Q: The target is ribonuclease P protein component 1, from Archaea, and the binder is a nanobody.

Target sequence: MTWVNIIGKEARIIESSNPNMVGIQGRIIDETKKTLIIMGRKKLVIPKDTVNLMIDGRIFYGRELLGRPVERISRGDRR

Starting nanobody, numbered sequentially along the chain: DVQLVESGGGLVQPGGSLRLSCAASESIASIPILAWYRQGPGEQRELVAVIFDSGSKAYADSVKGRFTISRDNAKNMVYLLMSNLRPEDTAVYYCNRPKRSPWGQGTQVTVSS

Predicted complex (target, then binder):
């Protein structure tokens, strides 16, 4: 549900533990259990639990995206 | 540094509406990200809505479809129009740039059931 496939979608970082990442925009091209792979000016590997981002007009807390889509669905009661 | 002052909170019945305002001490046109946050009783502050310099907007799932963020560059104002309010929306609301301290005093919104 909230796990609808995010691969291929444009994302923009709202908040990050690394200030240099704030505002970075790119297309999500892949993900691992703990990271997002975002293609902006160059390929960036971003730990999910370090960011909050905008995807399709929605705010996502990166820690809520931990795990692959199947694992997130299995944890469906988690926020 | 730019000062952001929140106002417009109050007591409202469930289903009601409020418009929060955030007045900036200088031009907001050059500020790339402006956001509203809220902190309910006993809770951590959470991001509610964001507006980028591009005009793009994003919302937390809990408020999407009910809240609208906007900006008025001529008046140096950021707004949060809140509709169909619920008791769960009761919180102190803050306007800020992400990753910036200090926070303002906020404005209290109370939705009484």
């Amino acid at each position: 549900m909230t796990w609808v496939n995010i691969i291929g979608k444009e994302a923009r970082i709202i908040e990050s533990s690394n200030p240099n990442m704030v505002g970075i925009q790119g297309r999500i091209i892949d993900e691992t259990k703990k990271t997002l792979i975002i293609m902006g000016r160059k390929k960036l590997v971003i730990p999910k639990d370090t960011v909050n981002l905008m995807i399709d007009g929605r705010i996502f807390y990166g820690r809520e995206l931990l795990g692959r889509p199947v694992e997130r669905i299995s944890r469906g009661d988690r926020r | 540094d730019v000062q952001l002052v929140e106002s417009g909170g109050g007591l409202v019945q469930p289903g009601g509406s409020l418009r929060l305002s955030c007045a900036a001490s200088e031009s907001i046109a050059s500020i790339p990200i402006l956001a509203w946050y809220r902190q309910g009783p006993g809770e951590q502050r959470e991001l509610v809505a964001v507006i980028f310099d591009s005009g793009s907007k994003a919302y937390a799932d809990s408020v999407k479809g009910r809240f609208t963020i906007s900006r008025d560059n001529a008046k140096n104002m950021v707004y949060l129009l809140m509709s169909n309010l619920r008791p769960e929306d009761t919180a102190v609301y803050y306007c800020n740039r992400p990753k910036r301290s200090p926070w303002g005093q906020g404005t209290q919104v109370t939705v009484s059931s």

How does this design sit on the target?

A: Every structure and outcome here is a computed prediction, with nothing measured. The nanobody lies against a surface made mostly of strands. Its L47, V50 and P98 surround target I14, while its F52, S56 and A58 rest against target M54. The backbone of binder Y59 hydrogen-bonds to the backbone of target G57 and I59, and that of binder L47 bonds to target Y61. Binder Y37 hydrogen-bonds to target E15, and binder D53 and D61 form salt bridges with target R12 and R58, respectively.

Q: Each variant changes the nanobody and is compared with the parent sequence, the best design so far. What do D53E, A58V, Y59S and K99H do together?

A: The predicted effect is strongly negative. In the parent, three of these CDR residues engage the target: D53 pairs with target R12, A58 nestles against target M54, G57 and R58, and Y59 makes its backbone bonds. K99, in CDR3, has no lasting contact. The variant cannot be placed reliably, so no single change can be blamed.

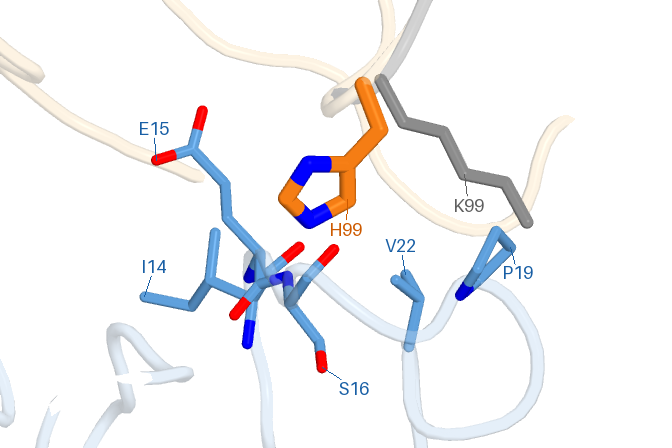
K99H near target E15, S16 and V22, with the variant laid onto the parent's pose, the old side chain gray, the new one orange and target residues blue. The close-ups each come from a single predicted structure, whose polar contacts are dashed; the text counts only contacts that most of the models share.

Q: What about I33M with A58F?

A: This pair is computed to be highly unfavorable. Binder I33, in CDR1, only grazes target I13, I14, V22 and G23, whereas A58 sits snugly beside the backbone pairing. A phenyl ring could crowd that spot, but there is no dependable pose to confirm it or to clear the methionine.

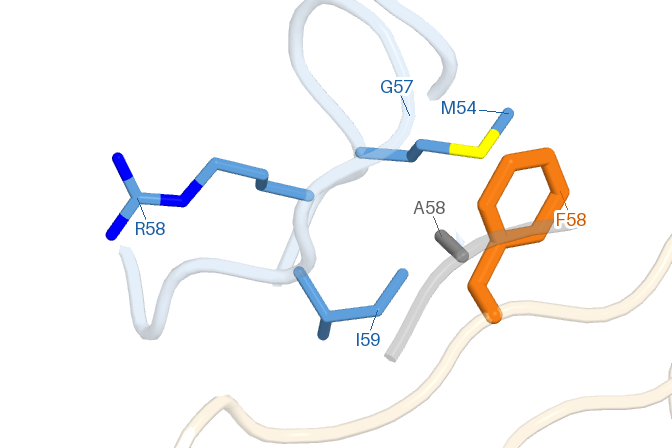
A58F with target M54, G57, R58 and I59.

Q: And F52W by itself?

A: Predicted binding is weaker. Binder F52, in CDR2, lies against target R12 and M54. Tryptophan keeps the aromatic character and adds bulk, which these particular surroundings may not accommodate. Its position is too uncertain for contacts to settle the matter.

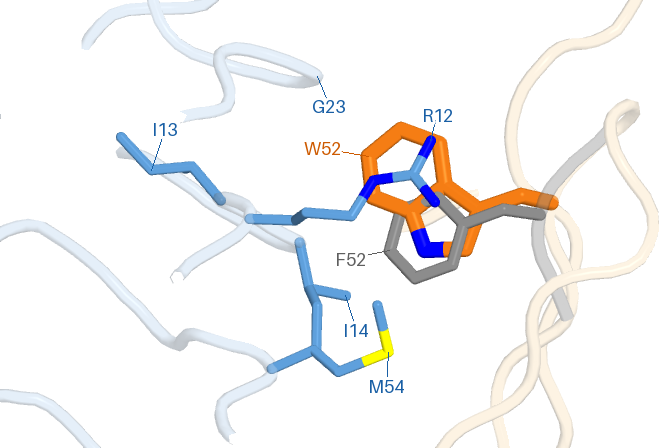
F52W with target R12, I14 and M54.

Q: How does K57G fare?

A: It is predicted to be deleterious, and the binding pose becomes uncertain. Binder K57 only brushes target M54 and G57, so lost contacts explain little. Glycine may loosen the stretch of CDR2 that leads into the backbone pairing.

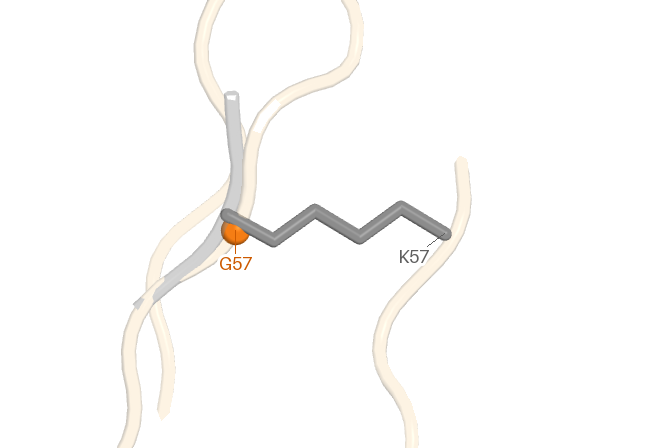
K57G, with no target residue near enough to be drawn.

Q: What happens with S54D?

A: Predicted binding is much stronger, and this variant becomes the parent sequence. The serine in CDR2 hardly reaches target R12, but aspartate forms a salt bridge with it, and binder S56 gains a hydrogen bond to the same arginine. A carboxylate complements arginine in both charge and hydrogen bonding, which probably accounts for the gain.

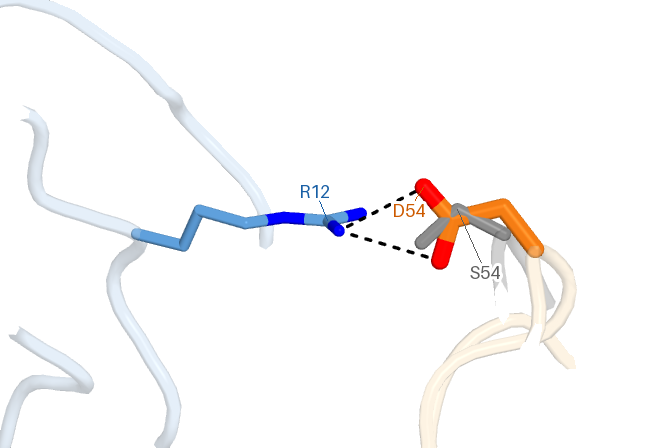
S54D with target R12.

Q: With D54 in place, what does A58S do?

A: The change is computed to be very unfavorable. Serine still touches target M54, meets target I59 and hydrogen-bonds to the backbone of target G57. However, binder Y59 loses its own backbone bond to that glycine, and binder K64 leaves target R58. The hydroxyl seems to compete with the backbone pairing, making the new bond a poor trade.

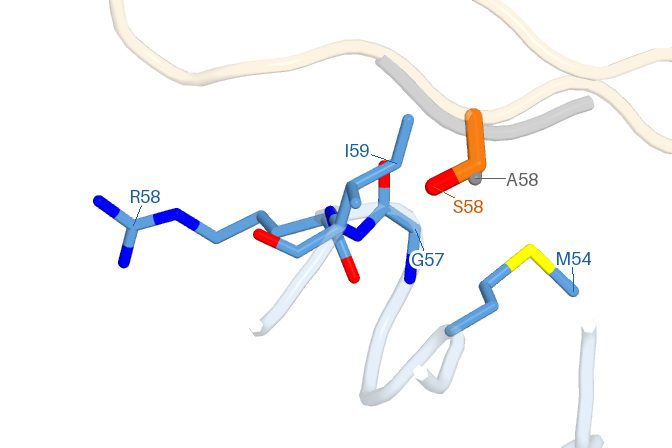
A58S with target M54, G57, R58 and I59.

Q: What comes of V50L, D54I, Y59D and K99R?

A: Their predicted effect is sharply negative. No trustworthy pose emerges, so the causes stay entangled. Isoleucine cannot keep the salt bridge to target R12, leucine enlarges a side chain already against target I14, and aspartate replaces the tyrosine in the paired backbone segment. The lysine had no stable contact to lose.

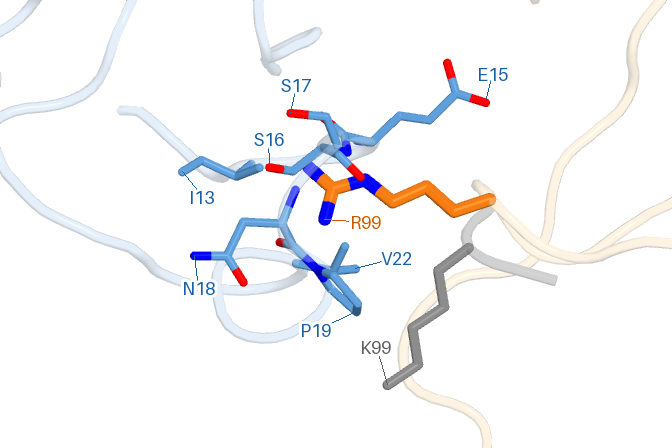
K99R near target E15, S16, P19 and V22, with the variant laid onto the parent's pose.

Q: And D54H alone?

A: Predicted binding is far weaker. Histidine still hydrogen-bonds to target R12, but the salt bridge goes, as does the bond from binder S56 to that arginine. This suggests that the position needs negative charge, and that polarity alone is not enough.

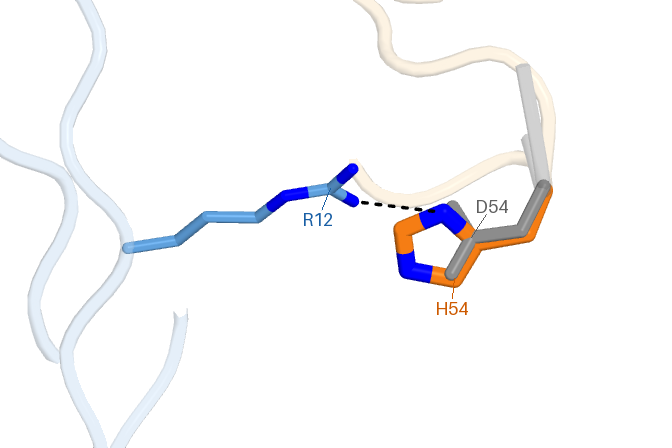
D54H with target R12.

Q: How about F52L, D54W, S56T and P98A?

A: The set is predicted to be strongly deleterious. Binder L52 and T56 touch target M54, W54 finds no stable partner, and all three positions give up their hold on target R12. Binder A98 meets target V22 instead of I14. Binder L47 also loses target I14 and its backbone bond to target Y61. A few contacts form elsewhere, but they apparently cannot offset these losses.

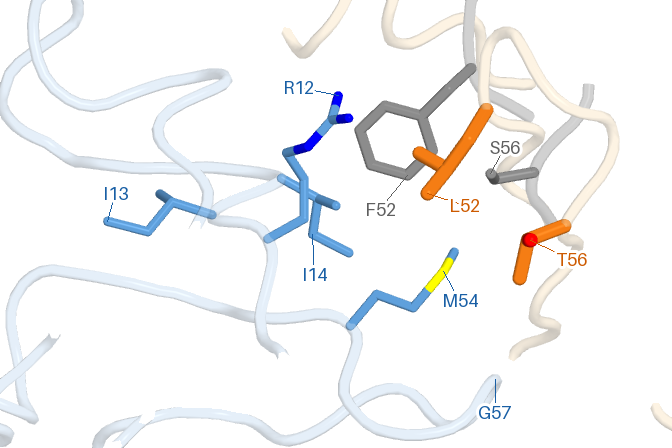
F52L and S56T with target R12, I14 and M54.

Q: What do P98Y and K99T do in CDR3?

A: They are computed to be unfavorable. Binder P98 rests on target I14, whereas the tyrosine lies against target V22. Threonine, like the lysine before it, makes no persistent contact. Losing the proline's fit or its rigidity is a plausible cause, though the two changes are not separated.

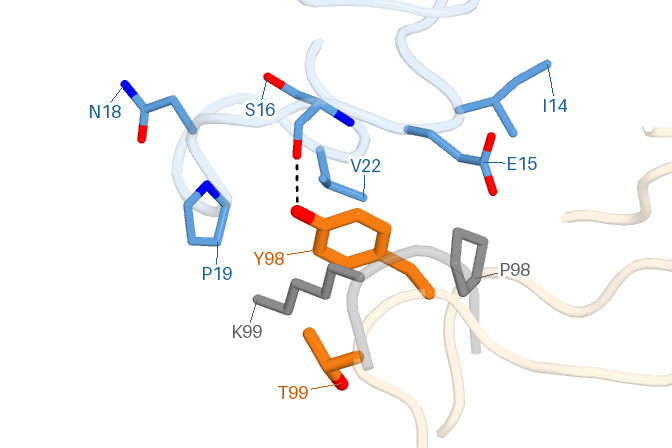
P98Y and K99T with target I14, E15, S16 and V22.

Q: What is the result of I33L, D54S, S56T and Y59L?

A: Predicted binding is much weaker, with no well-defined pose. Returning to serine at binder position 54 removes the charge that pairs with target R12, and the neighboring hydrogen-bond partner S56 changes too. The reversion alone could explain a large loss, so little can be concluded about either leucine.

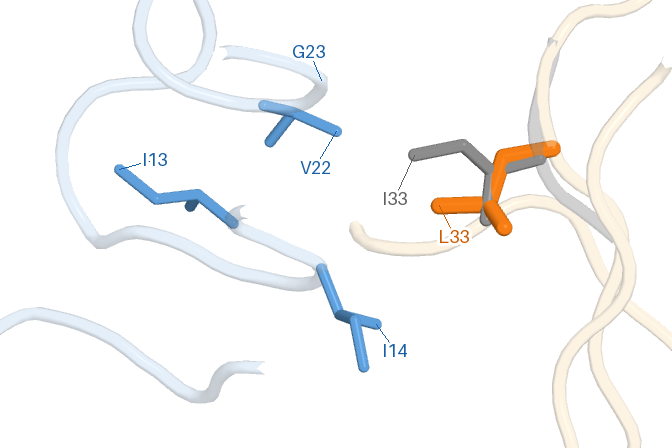
I33L with target I13, I14, V22 and G23.

Q: And F52T with Y59F?

A: The predicted effect is negative. Binder T52 still touches target R12 and M54, and binder I33 settles against target I14, V22 and G23. But F59 only skims target G57 and I59, without the backbone bonds. Binder D54 and S56 lose their bonds to target R12, and binder L47 its bond to target Y61. The nanobody appears to shift, exchanging polar anchors for nonpolar contact.

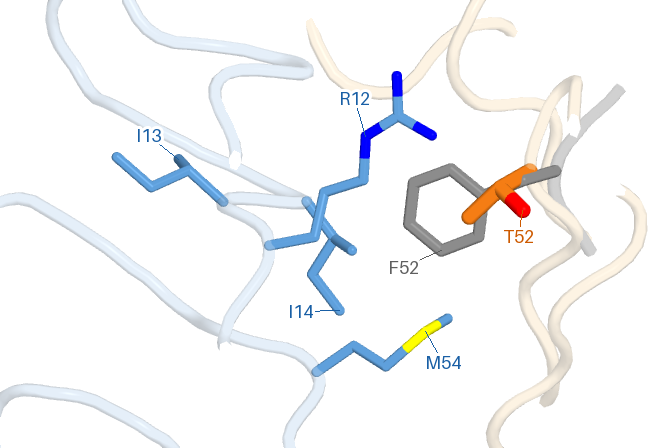
F52T with target R12, I14 and M54.

Q: How do S56A and K99N fare?

A: They are predicted to be beneficial, and both enter the parent sequence. Alanine gives up the hydrogen bond to target R12, keeping only faint contact with it and target M54. Asparagine hydrogen-bonds to the backbone of target S16, where lysine held nothing, and binder L47 gains contact with target E15. The new bond may drive the gain, though neither change is isolated. The serine's bond is evidently dispensable here.

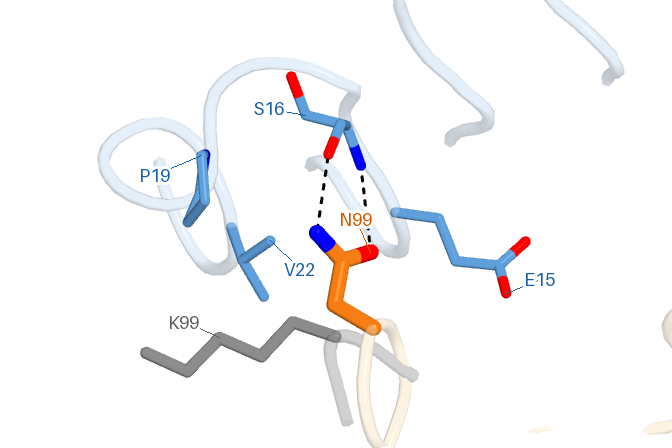
K99N with target E15, S16, P19 and V22.

Q: What about A58G with N99S?

A: This pair is predicted to be about neutral, so the parent stays. Binder G58 keeps only light contact with target M54, G57 and I59, and S99 lacks the bond to target S16. Binder P98 takes over from L47 in touching target E15. The contacts do not explain why these losses cost so little, but glycine at least adds no bulk beside the backbone pairing.

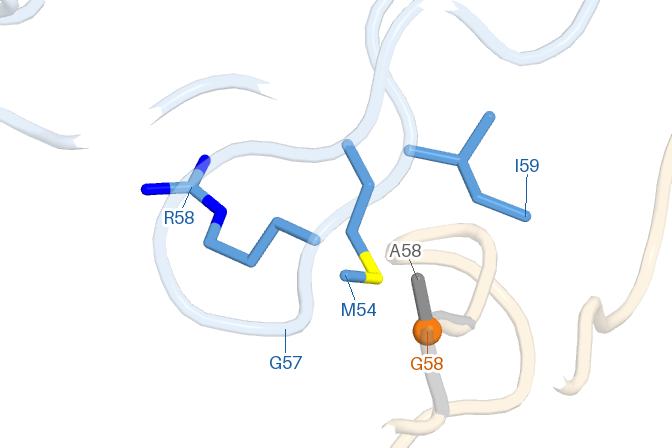
A58G with target M54, G57, R58 and I59.

Q: What follows from I33T, D54T, Y59W and N99D?

A: The combination is computed to be highly unfavorable, and its placement is unreliable. Threonine at binder position 54 cannot form the salt bridge to target R12. Aspartate at 99 lacks asparagine's hydrogen-bond donor and may bring negative charge near target E15. Either could matter, as could the larger ring at 59 or the polar group at 33.

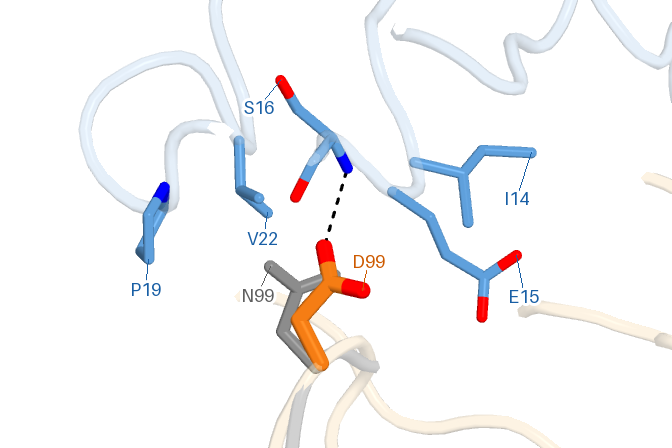
N99D with target E15, S16 and V22.

Q: And A58V with P98K?

A: Predicted binding is far weaker. Valine adds a branch where binder A58 fits closely against target M54, G57 and R58. Lysine puts a flexible, charged chain where proline meets the nonpolar target I14. Both are plausible mismatches, but without a credible pose neither can be singled out.

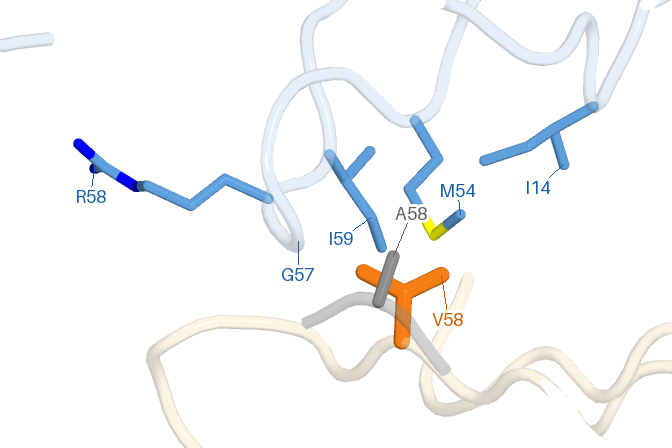
A58V with target M54, G57, R58 and I59.

Q: What do F52W, A56V, R100H and S101T do together?

A: The predicted effect is positive, and all four pass into the parent sequence. Binder W52 keeps target R12 and M54 and also reaches target I14, while V56 turns alanine's faint touch into real contact with target R12 and M54. Positions 100 and 101 have no lasting contact before or after. Binder N99 gains target V22, though binder A58 leaves target R58 and binder K64 loses a bond to the backbone of target D56.

Fuller coverage of the methionine and the arginine's nonpolar stem may explain the gain. F52W alone is computed to be unfavorable in the starting design, so any benefit from it seems to depend on the other changes present.

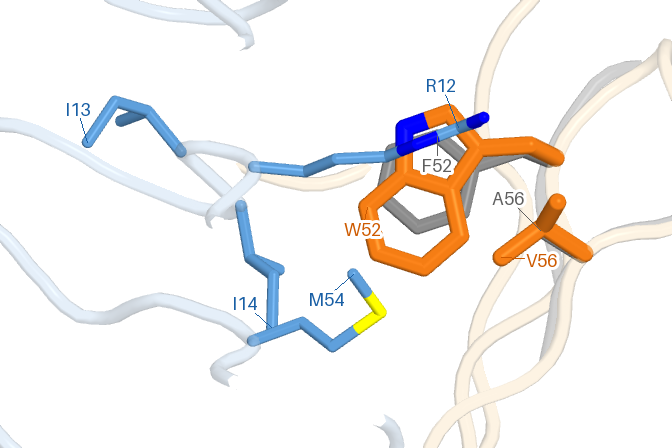
F52W and A56V with target R12, I14 and M54.

Q: How does A58Y fare on this parent?

A: It is predicted to be strongly deleterious. Tyrosine touches target M54 and I59 in place of alanine's M54 and G57. Binder W52 moves from target I14 to G23, and binder L47 loses both target E15 and its backbone bond to target Y61. The ring appears to push the interface out of alignment, consistent with a site that has little spare room.

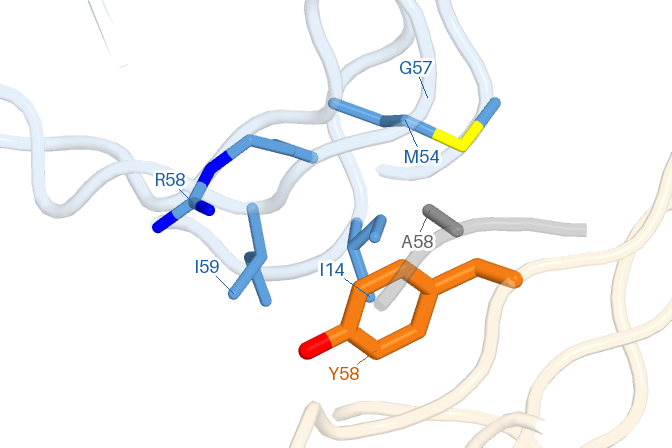
A58Y with target I14, M54, G57 and I59.

Q: And N99G?

A: Predicted binding is weaker. Asparagine bonds to the backbone of target S16 and lies against target V22, whereas glycine merely grazes target E15. Binder P98 gains contact with that glutamate, apparently without compensating. This single change supports a role for the asparagine side chain, although extra loop flexibility could also contribute.

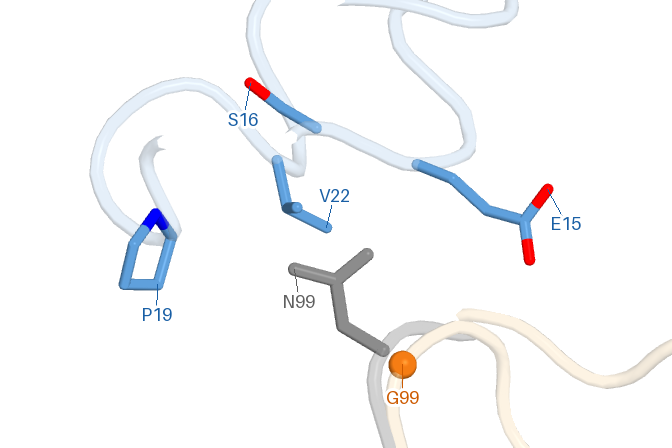
N99G with target E15, S16, P19 and V22.

Q: Which design is best overall?

A: It is the one carrying F52W, S54D, S56V, K99N, R100H and S101T. Its predicted binding is much stronger than that of the starting design, and its interface is modelled with confidence.

Final nanobody: DVQLVESGGGLVQPGGSLRLSCAASESIASIPILAWYRQGPGEQRELVAVIWDDGVKAYADSVKGRFTISRDNAKNMVYLLMSNLRPEDTAVYYCNRPNHTPWGQGTQVTVSS

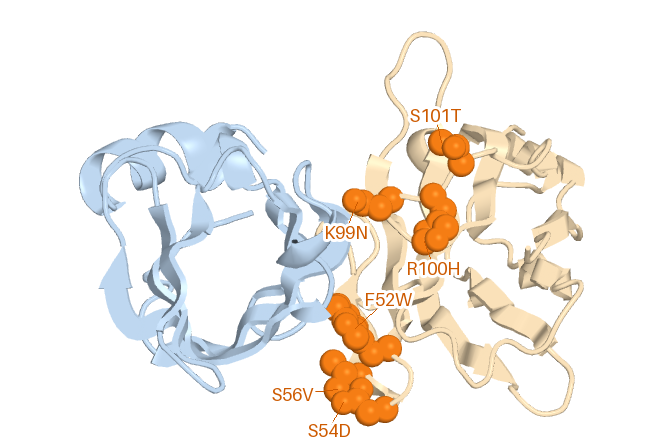
The whole final complex, with the target pale blue, the binder pale orange and the side chains that differ from the start as orange spheres.

Q: What does this target want from a binder?

A: The predictions favor a nonpolar center bordered by well-placed polar bonds. Binder L47, V50, W52 and P98 cover target I14, while W52 and V56 cover target M54 and R12, with tryptophan favored only in the company of other changes. Binder Y59 and L47 supply backbone bonds, Y37 bonds to target E15, and D61 pairs with target R58.

The clearest preference is for aspartate at binder position 54, facing target R12. Position 58 favors a tiny side chain without a polar group: alanine fits, and glycine is tolerated alongside N99S. At 99, asparagine is preferred to glycine, probably because it reaches the backbone of target S16.

The predictions argue against removing the charge at binder position 54, adding bulk or a hydroxyl at 58, and placing glycine at 57. Every variant that replaces binder I33, Y59 or P98 is also computed to be unfavorable, though each carries other changes. New contacts tend not to pay when they cost the salt bridge to target R12 or the backbone bonds to target G57, I59 and Y61.